Design review of a minibinder against 7,8-dihydroneopterin aldolase

The target was a Brassicaceae 7,8-dihydroneopterin aldolase, possibly one domain of the protein: MKSSLETTAPATVEPRVLGTESSEKNSSMTGDKLRLKGLKFYGHHGAIPEEKTLGQMFLVDIDAWMSLREAGESDNLADTISYVDIFSIAKEIVEGSPKNLLEAVAEQIASRTLETFHQITAVRVKVSKPNVALIKTTIDYLGVEIVRQRKH

The starting design was a 73-residue minibinder: EDENTIVLRNGDEELRIELTEEYEGGFEAQKGNAEYLRENPEILRETLRDRGLTLREYVRTLVRYMKRLRRLQ

The predicted pose of the binder on its target:
């Protein structure tokens, strides 16, 4: 249950169903991944009218699971996906058409990433508002985190 | 420069918002957004253009928003 910050840890391991596990069918979120953390964009998402008018900063984190072995062995850019392209997807969506919900923003980033890069088997997207004013008490941020896996 | 002040710029125009009890809700959050806009000045310029707003109208909206959030308490 260790967090996604485990750069030295093995692939994420979920607690399995009680009882005996057979075979390897929990593999889509394990192993190598590309990681983009702390992406900052200015967007106009929000259900409150002033949020749509004024805009605000959003933070985006993306993990994209795919093999990095080939690129690591070859040192060839053709053997990997450019994280600049994943960055560009997030940028276009967060800076683009306003959504009411952070869930919708995160969903579009995740689905577009999977649609664009067939080598990616799963993606985790976190979208947050680091400068939150909705709750009176001190909060560093408010956000959503979603996980989407390629079907099949 | 003051921790109780929000500063916004568009070209040669600069407007400042001082913290008061009327704005207390959301002021800290809006300082963070304003800092980002100062670091990326084209963003505010484009926002004003796309929304058809002057900087003064944007600031007025921002002040209204902060006052509204206080009253949601």
């Amino acid at each position: 249950m260790k967090s996604s910050l485990e750069t030295t840890a093995p692939a994420t391991v979920e607690p399995r169903v009680l009882g005996t596990e057979s075979s390897e069918k929990n593999s889509s979120m394990t192993g190598d991944k590309l990681r983009l953390k702390g992406l900052k964009f200015y967007g106009h998402h929000g259900a409150i009218p002033e949020e749509k008018t004024l805009g605000q900063m959003f933070l985006v984190d993306i993990d994209a699971w795919m093999s990095l072995r080939e690129a690591g062995e070859s040192d060839n850019l053709a053997d990997t996906i450019s994280y600049v392209d994943i960055f560009s997807i997030a940028k276009e969506i967060v800076e683009g058409s306003p959504k009411n919900l952070l869930e919708a923003v995160a969903e579009q980033i995740a689905s577009r990433t999977l649609e664009t890069f067939h080598q990616i088997t799963a993606v985790r997207v976190k979208v947050s508002k680091p400068n939150v004013a909705l709750i009176k008490t001190t909060i560093d941020y408010l956000g959503v985190e979603i996980v989407r896996q390629r079907k099949h | 420069e003051d921790e109780n002040t929000i500063v916004l710029r568009n070209g040669d125009e600069e407007l400042r918002i001082e913290l008061t009890e009327e704005y207390e809700g959301g002021f800290e959050a809006q300082k963070g957004n304003a800092e980002y806009l100062r670091e990326n000045p084209e963003i505010l310029r484009e926002t004003l253009r796309d929304r058809g707003l002057t900087l003064r109208e944007y600031v007025r909206t921002l002040v209204r928003y902060m006052k509204r959030l206080r009253r949601l308490q």

The site on the target comprised strand residues K40, Y42, Q56 and M57, a helical stretch from E50 to L54, loop residues H44 and I48, and a loop running from N131 to I135. The binder's first helix lay against the strands and the N131 loop, its second against Y42 and H44, and its third mainly along the helical stretch. All structures and binding outcomes here came from a prediction model, and none was measured. Each variant was compared with the parent sequence, the best design up to that point.

The first variant, G32K+N33E, was computed to be favorable against the starting design. Both positions lie in the binder's first helix. G32 had only grazed target N131, whereas K32 packed against it. E33 kept the asparagine's contact with target Q56 and its hydrogen bond to the M57 backbone, and added packing and a hydrogen bond to N131. The longer side chains may have helped by tying the target's strand and loop to one helix, though their contributions could not be separated. This variant became the parent sequence.

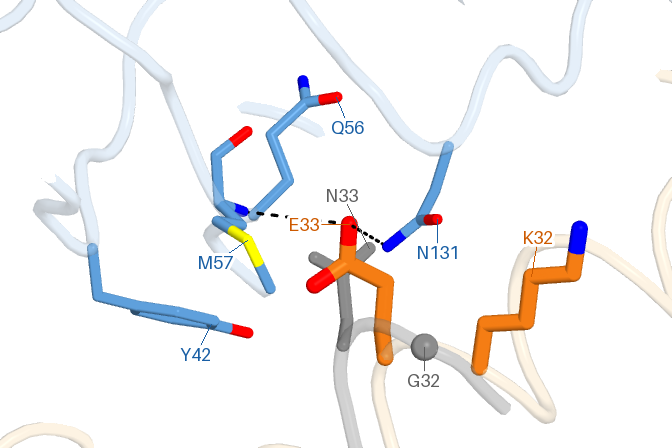
G32K and N33E near target Q56, M57 and N131, with old side chains in gray, new ones in orange and target residues in blue. In every panel, a dashed line is a polar contact in that particular model; a bond that most other predictions lack is treated as absent in the text.

I43S+Q73L scored far below the parent sequence. I43, in the second helix, had rested on target Y42, and the C-terminal Q73 had hydrogen bonded to the backbone of target A133. Serine offers little surface to an aromatic ring, and a leucine side chain cannot hydrogen bond. The variant had no reliable placement on the target, so neither explanation could be checked.

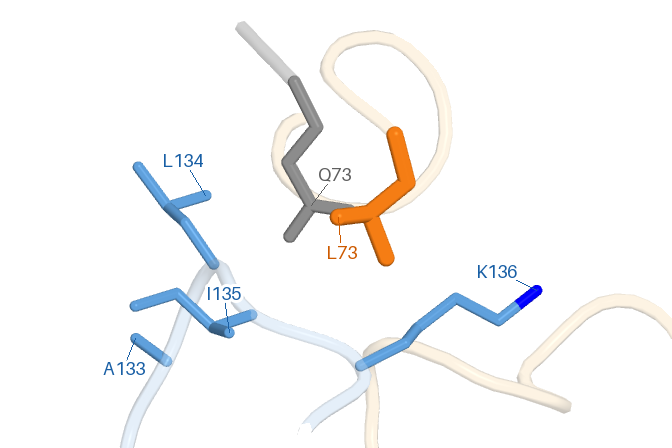
Q73L beside target A133, L134, I135 and K136.

E33Q+Y36F was computed to be strongly unfavorable. In the first helix, F36 packed on target Y42 and M57 as the tyrosine had. Q33 stayed against target Q56 but lost the hydrogen bonds to M57 and N131, bonding instead to Y42 and the backbone of L54 and G55. An amide can donate hydrogen bonds where a carboxylate only accepts them, which may explain the change of partners. A cost from removing the Y36 hydroxyl could not be excluded.

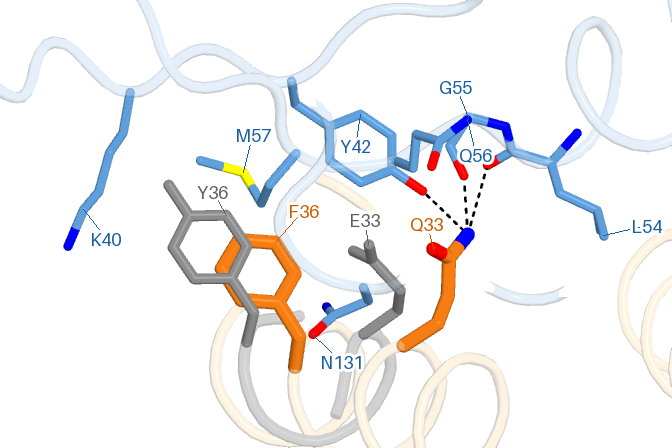
E33Q and Y36F among target Y42, L54, G55, Q56, M57 and N131.

R51Q+T61V scored above the parent sequence. R51, in the second helix, had packed on target H44 and hydrogen bonded to it and to the K52 backbone; the shorter Q51 simply lay against target T53. In the third helix, V61 touched target E50, T53 and L54, as threonine had. Valine replaces a hydroxyl with a methyl group, which plausibly suited the neighboring leucine, while the arginine's hydrogen bonds appeared dispensable. Both substitutions were carried forward in the new parent sequence.

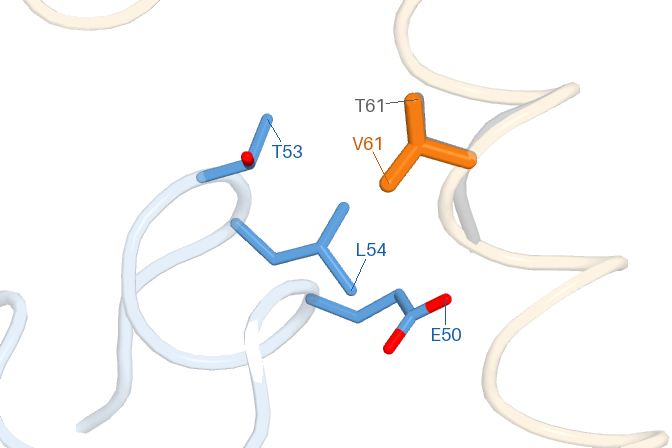
T61V against target E50, T53 and L54.

R64M+L72M fell far below this parent sequence in predicted binding. In the third helix, R64 had formed a salt bridge with target E50, and L72 had packed on target L134. The methionines removed a positive charge and exchanged a branched side chain for a more flexible one. No dependable binding mode emerged to show which mattered.

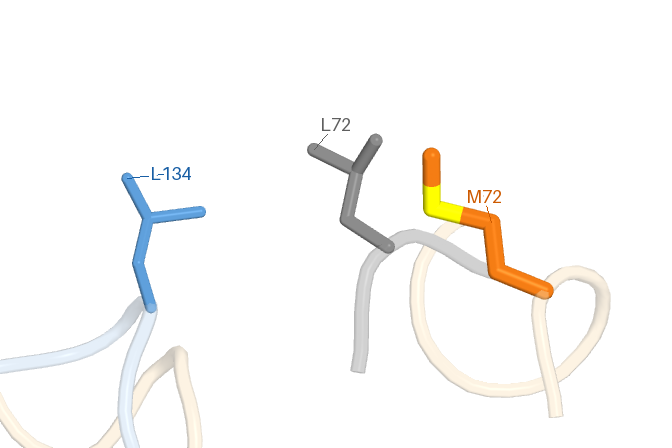
L72M near target L134, with the variant laid onto the earlier design's pose.

L15I+G25V scored about level with the parent sequence and was not kept. Position 15, in the binder's second strand, had no lasting contact with the target as either residue. In a binder loop, valine at 25 just brushed target A133 and L134, which glycine had not. Both positions seemed too peripheral for these substitutions to matter.

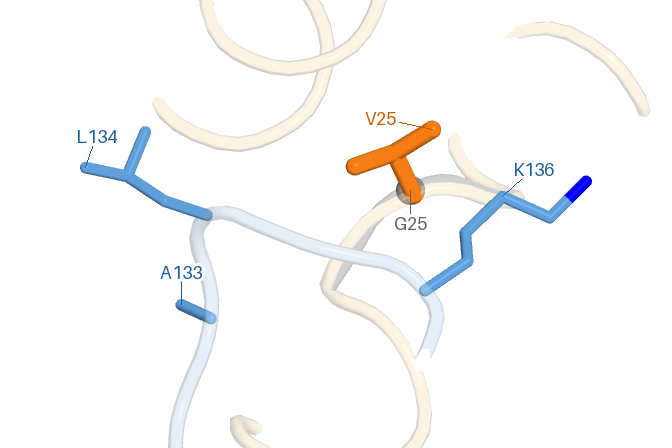
G25V near target A133, L134 and K136.

E33Q+R68K was computed to be unfavorable. K68, in the third helix, preserved the arginine's salt bridge with target E50. Q33 retained target Q56 and the bond to the M57 backbone, but lost its packing on M57 and all contact with N131. Both glutamine variants thus let go of N131, suggesting that length without the carboxylate was insufficient, although the lysine may also have carried a cost.

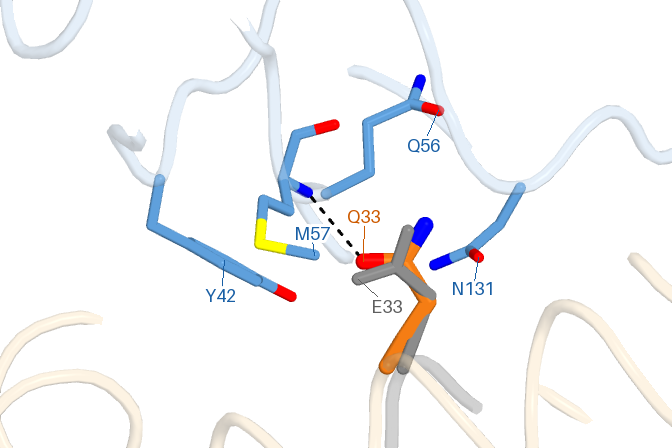
E33Q with target Y42, Q56, M57 and N131.

L37F+V61A scored well below the parent sequence, by a large margin. F37, in the first helix, still met target Y42, while A61 held only L54 and no longer reached E50 or T53. The binder shifted, with its A29 and K32 moving toward target L134 and its E33 leaving Q56. Extra bulk at one position and missing bulk at the other may have changed how the helices sat on the target.

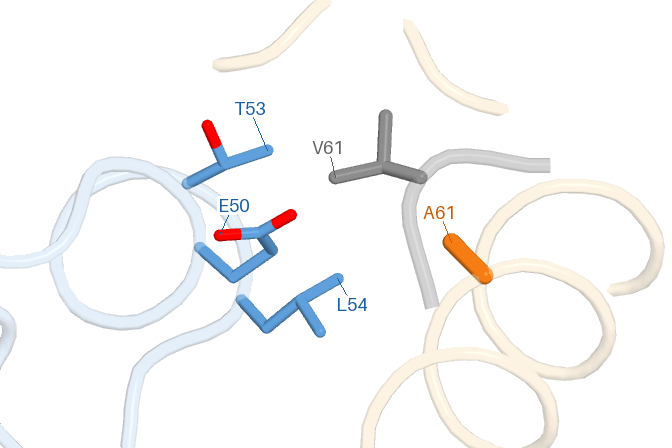
V61A facing target E50, T53 and L54.

For L37F+Q51M, the computed outcome was strongly unfavorable. The original side chains had rested on target Y42 and T53, respectively, and the variant could not be placed with confidence. Both designs carrying F37 had now fared very poorly, hinting that the space beside Y42 suited leucine better than a rigid ring. The substitution was never tested alone, however.

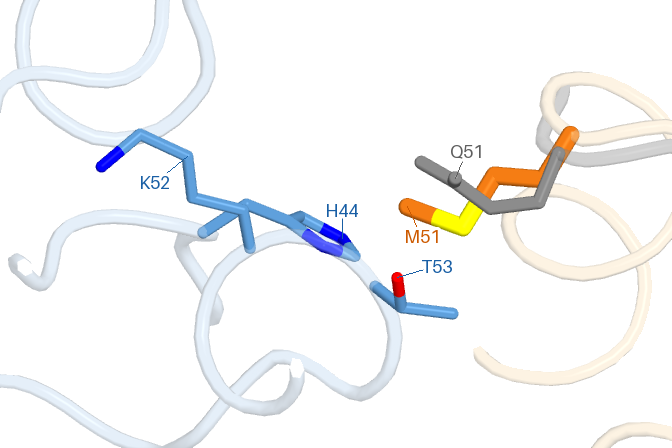
Q51M near target H44, K52 and T53, with the variant laid onto the earlier design's pose.

K32Y+T47I scored below the parent sequence. Y32 made only glancing contact with target N131, where lysine had packed. In the second helix, I47 kept the threonine's contact with target H44 and also reached Y42. New hydrogen bonds appeared from binder E33 to target Y42 and from binder Y65 to target E51. The looser fit at N131 may have outweighed these gains, but the contacts did not settle the cause.

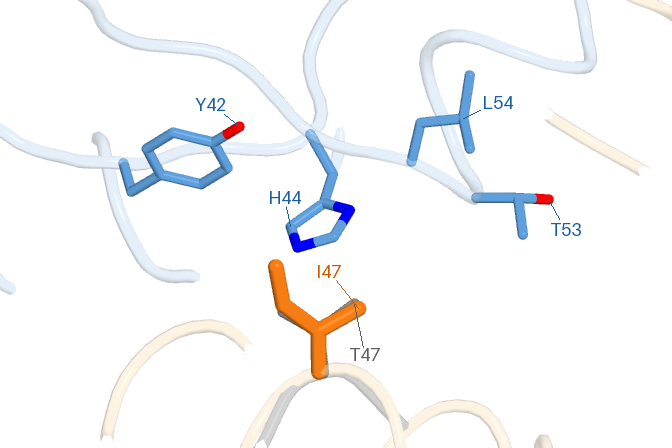
T47I beside target Y42, H44, T53 and L54.

V61H+Q73L was computed to be unfavorable. H61 touched target T53 but lost E50 and L54, and nearby binder Y65 lost target I48 and E51. A polar ring probably fitted this spot less well than valine. L73 still packed on target L134, without the glutamine's hydrogen bonds to the A133 and L134 backbone. Because L73 was compatible with a defined pose here, I43S became the likelier cause of the earlier large drop.

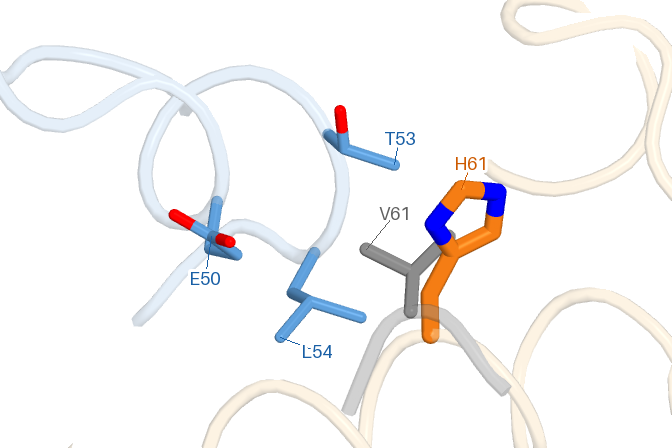
V61H against target E50, T53 and L54.

E33N+Q51R, which restored two starting residues, scored below the parent sequence. N33 kept target Q56 and the M57 backbone bond but did not reach N131. R51 left target T53 and regained its hydrogen bonds to H44 and K52. Binder A29 and L69 also lost their contacts with target A133, so a weaker hold on that loop may have contributed.

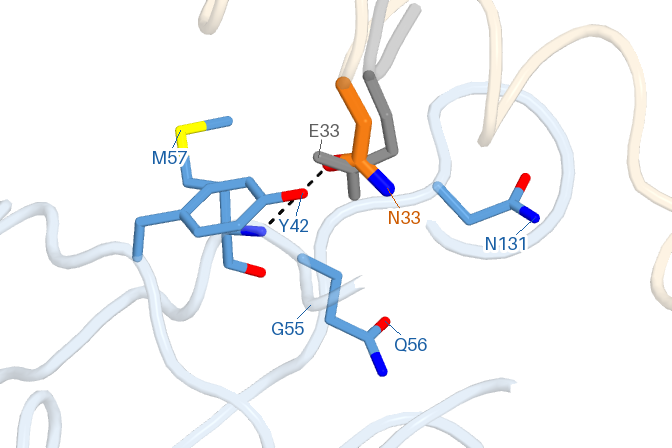
E33N with target Y42, G55, Q56, M57 and N131.

E33G+Q73S scored far below the parent sequence. Glycine gave up the contacts with target Q56, M57 and N131 and hardly touched Y42, while S73 lost the bonds to A133 and L134 and only skimmed K136. Binder A29 and K32 also came away from target N131. Both shortened positions had held the same target loop, and glycine may additionally have destabilized the first helix.

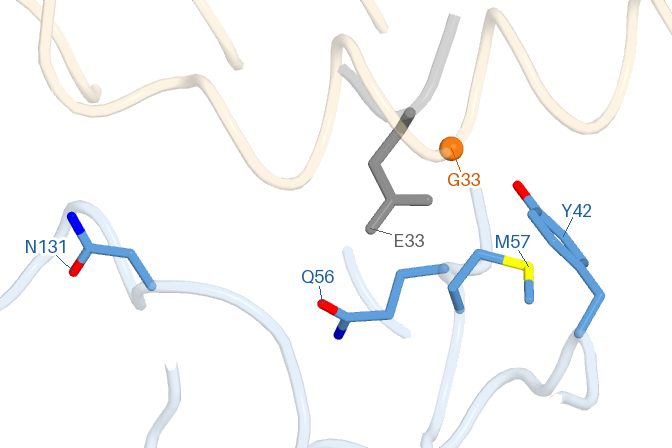
E33G near target Y42, Q56, M57 and N131.

K32G+Q51R was computed to be unfavorable. G32 lost nearly all of the lysine's packing on target N131, and R51 again exchanged T53 for hydrogen bonds to H44 and the K52 backbone. Both returns to arginine thus added hydrogen bonds in designs that fared worse. This was consistent with a preference for glutamine, though each also gave up a contact with N131.

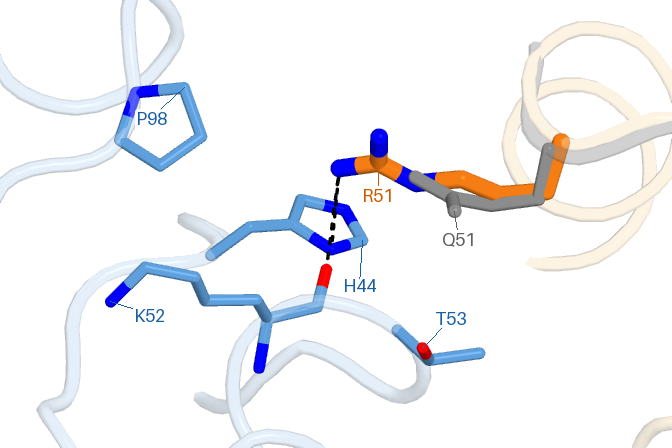
Q51R among target H44, K52, T53 and P98.

Q30F+R64K was computed to be roughly neutral, and the parent sequence stayed. F30, in the first helix, packed on target A133, which glutamine had only grazed. K64 did not sustain the salt bridge with target E50, and binder Y65 lost target E51 and L54. The gain and losses may have cancelled, or the R64 bridge may have mattered little while R68 remained. Loss of that bridge alone therefore seemed an incomplete explanation for R64M+L72M.

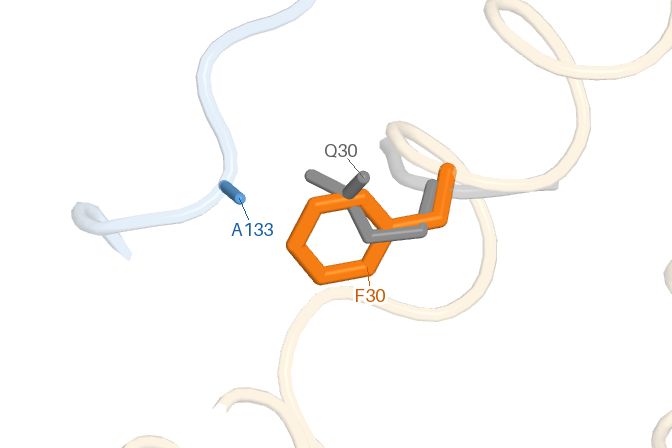
Q30F beside target A133.

L62Y+Y65H was strongly unfavorable in the computation. In the third helix, L62 had packed on target L54, and Y65 had spanned I48, E50, E51 and L54. Tyrosine at 62 could have crowded L54, while histidine at 65 offered a smaller, more polar ring. Without a trustworthy pose, these remained inferences.

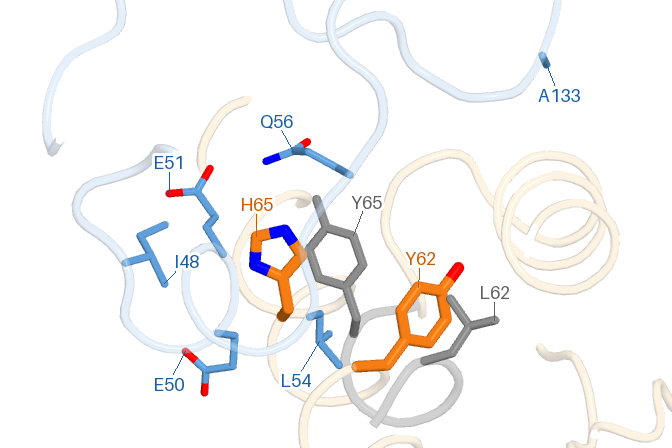
L62Y and Y65H near target I48, E50, E51, L54, Q56 and A133.

K32V+Q73M scored about the same as the parent sequence and was not adopted. V32 packed on target N131 and also L134, suggesting that position 32 needed contact more than charge. M73 lost the backbone hydrogen bonds and just reached target T137. Binder R68 gained target I48 and binder L69 gained I135, while contacts with A133 were lost. Either the new packing compensated or the bonds from Q73 were of modest value.

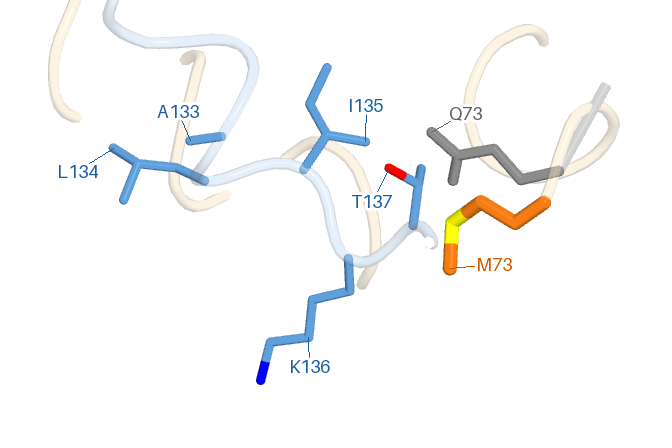
Q73M near target A133, L134, I135, K136 and T137.

V61N+R68K scored below the parent sequence. K68 again kept the salt bridge with target E50, whereas N61 retained T53 but lost E50 and L54. Alanine, histidine and asparagine at 61 had each covered less of this patch than valine, which suggested a preference for a compact, branched side chain. Both K68 variants were also unfavorable, so lysine could not be assumed harmless.

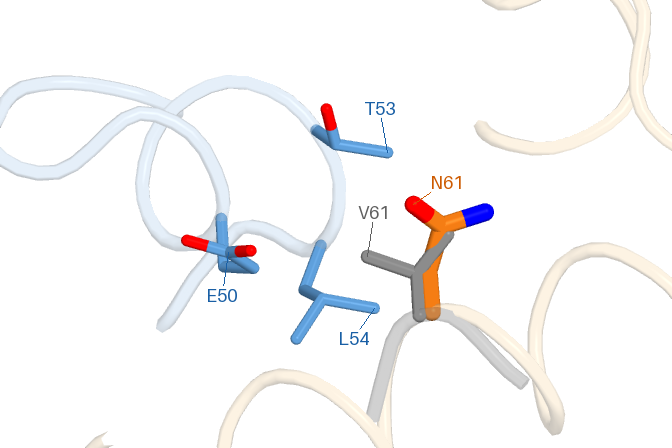
V61N facing target E50, T53 and L54.

The best design overall carried G32K+N33E+R51Q+T61V. It scored far above the starting design in predicted binding, with a confidently modelled interface: EDENTIVLRNGDEELRIELTEEYEGGFEAQKKEAEYLRENPEILRETLRDQGLTLREYVRVLVRYMKRLRRLQ

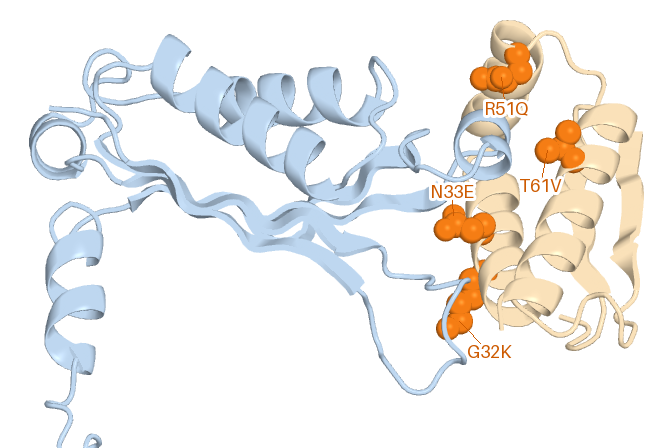
The final complex, with the target in pale blue, the binder in pale orange and the side chains that differ from the start as orange spheres.

Since substitutions came in pairs, the preferences at single positions remained inferences. On the binder's first helix, the predictions favored glutamate at 33, linking target Q56, M57 and N131, and a side chain at 32 that packed on N131, such as lysine or valine. They favored keeping binder Y36, L37 and I43 around target Y42, with the neutral Q51 against target T53. On the third helix, they favored the compact, nonpolar V61 together with L62 and Y65 around target L54. The best design also had Y58 on that leucine, R64 and R68 paired with target E50, and L69 and L72 on target L134. Binder positions 15, 25, 30 and 73 appeared more tolerant.

The predictions argued against an amide or glycine at binder position 33, glycine or tyrosine at 32, phenylalanine at 37, serine at 43, arginine at 51, and alanine, histidine or asparagine at 61, as well as the pairs R64M+L72M and L62Y+Y65H. Overall, they favored a hold on the N131 loop and closely fitted packing around target Y42 and L54 over simply adding hydrogen bonds or bulk.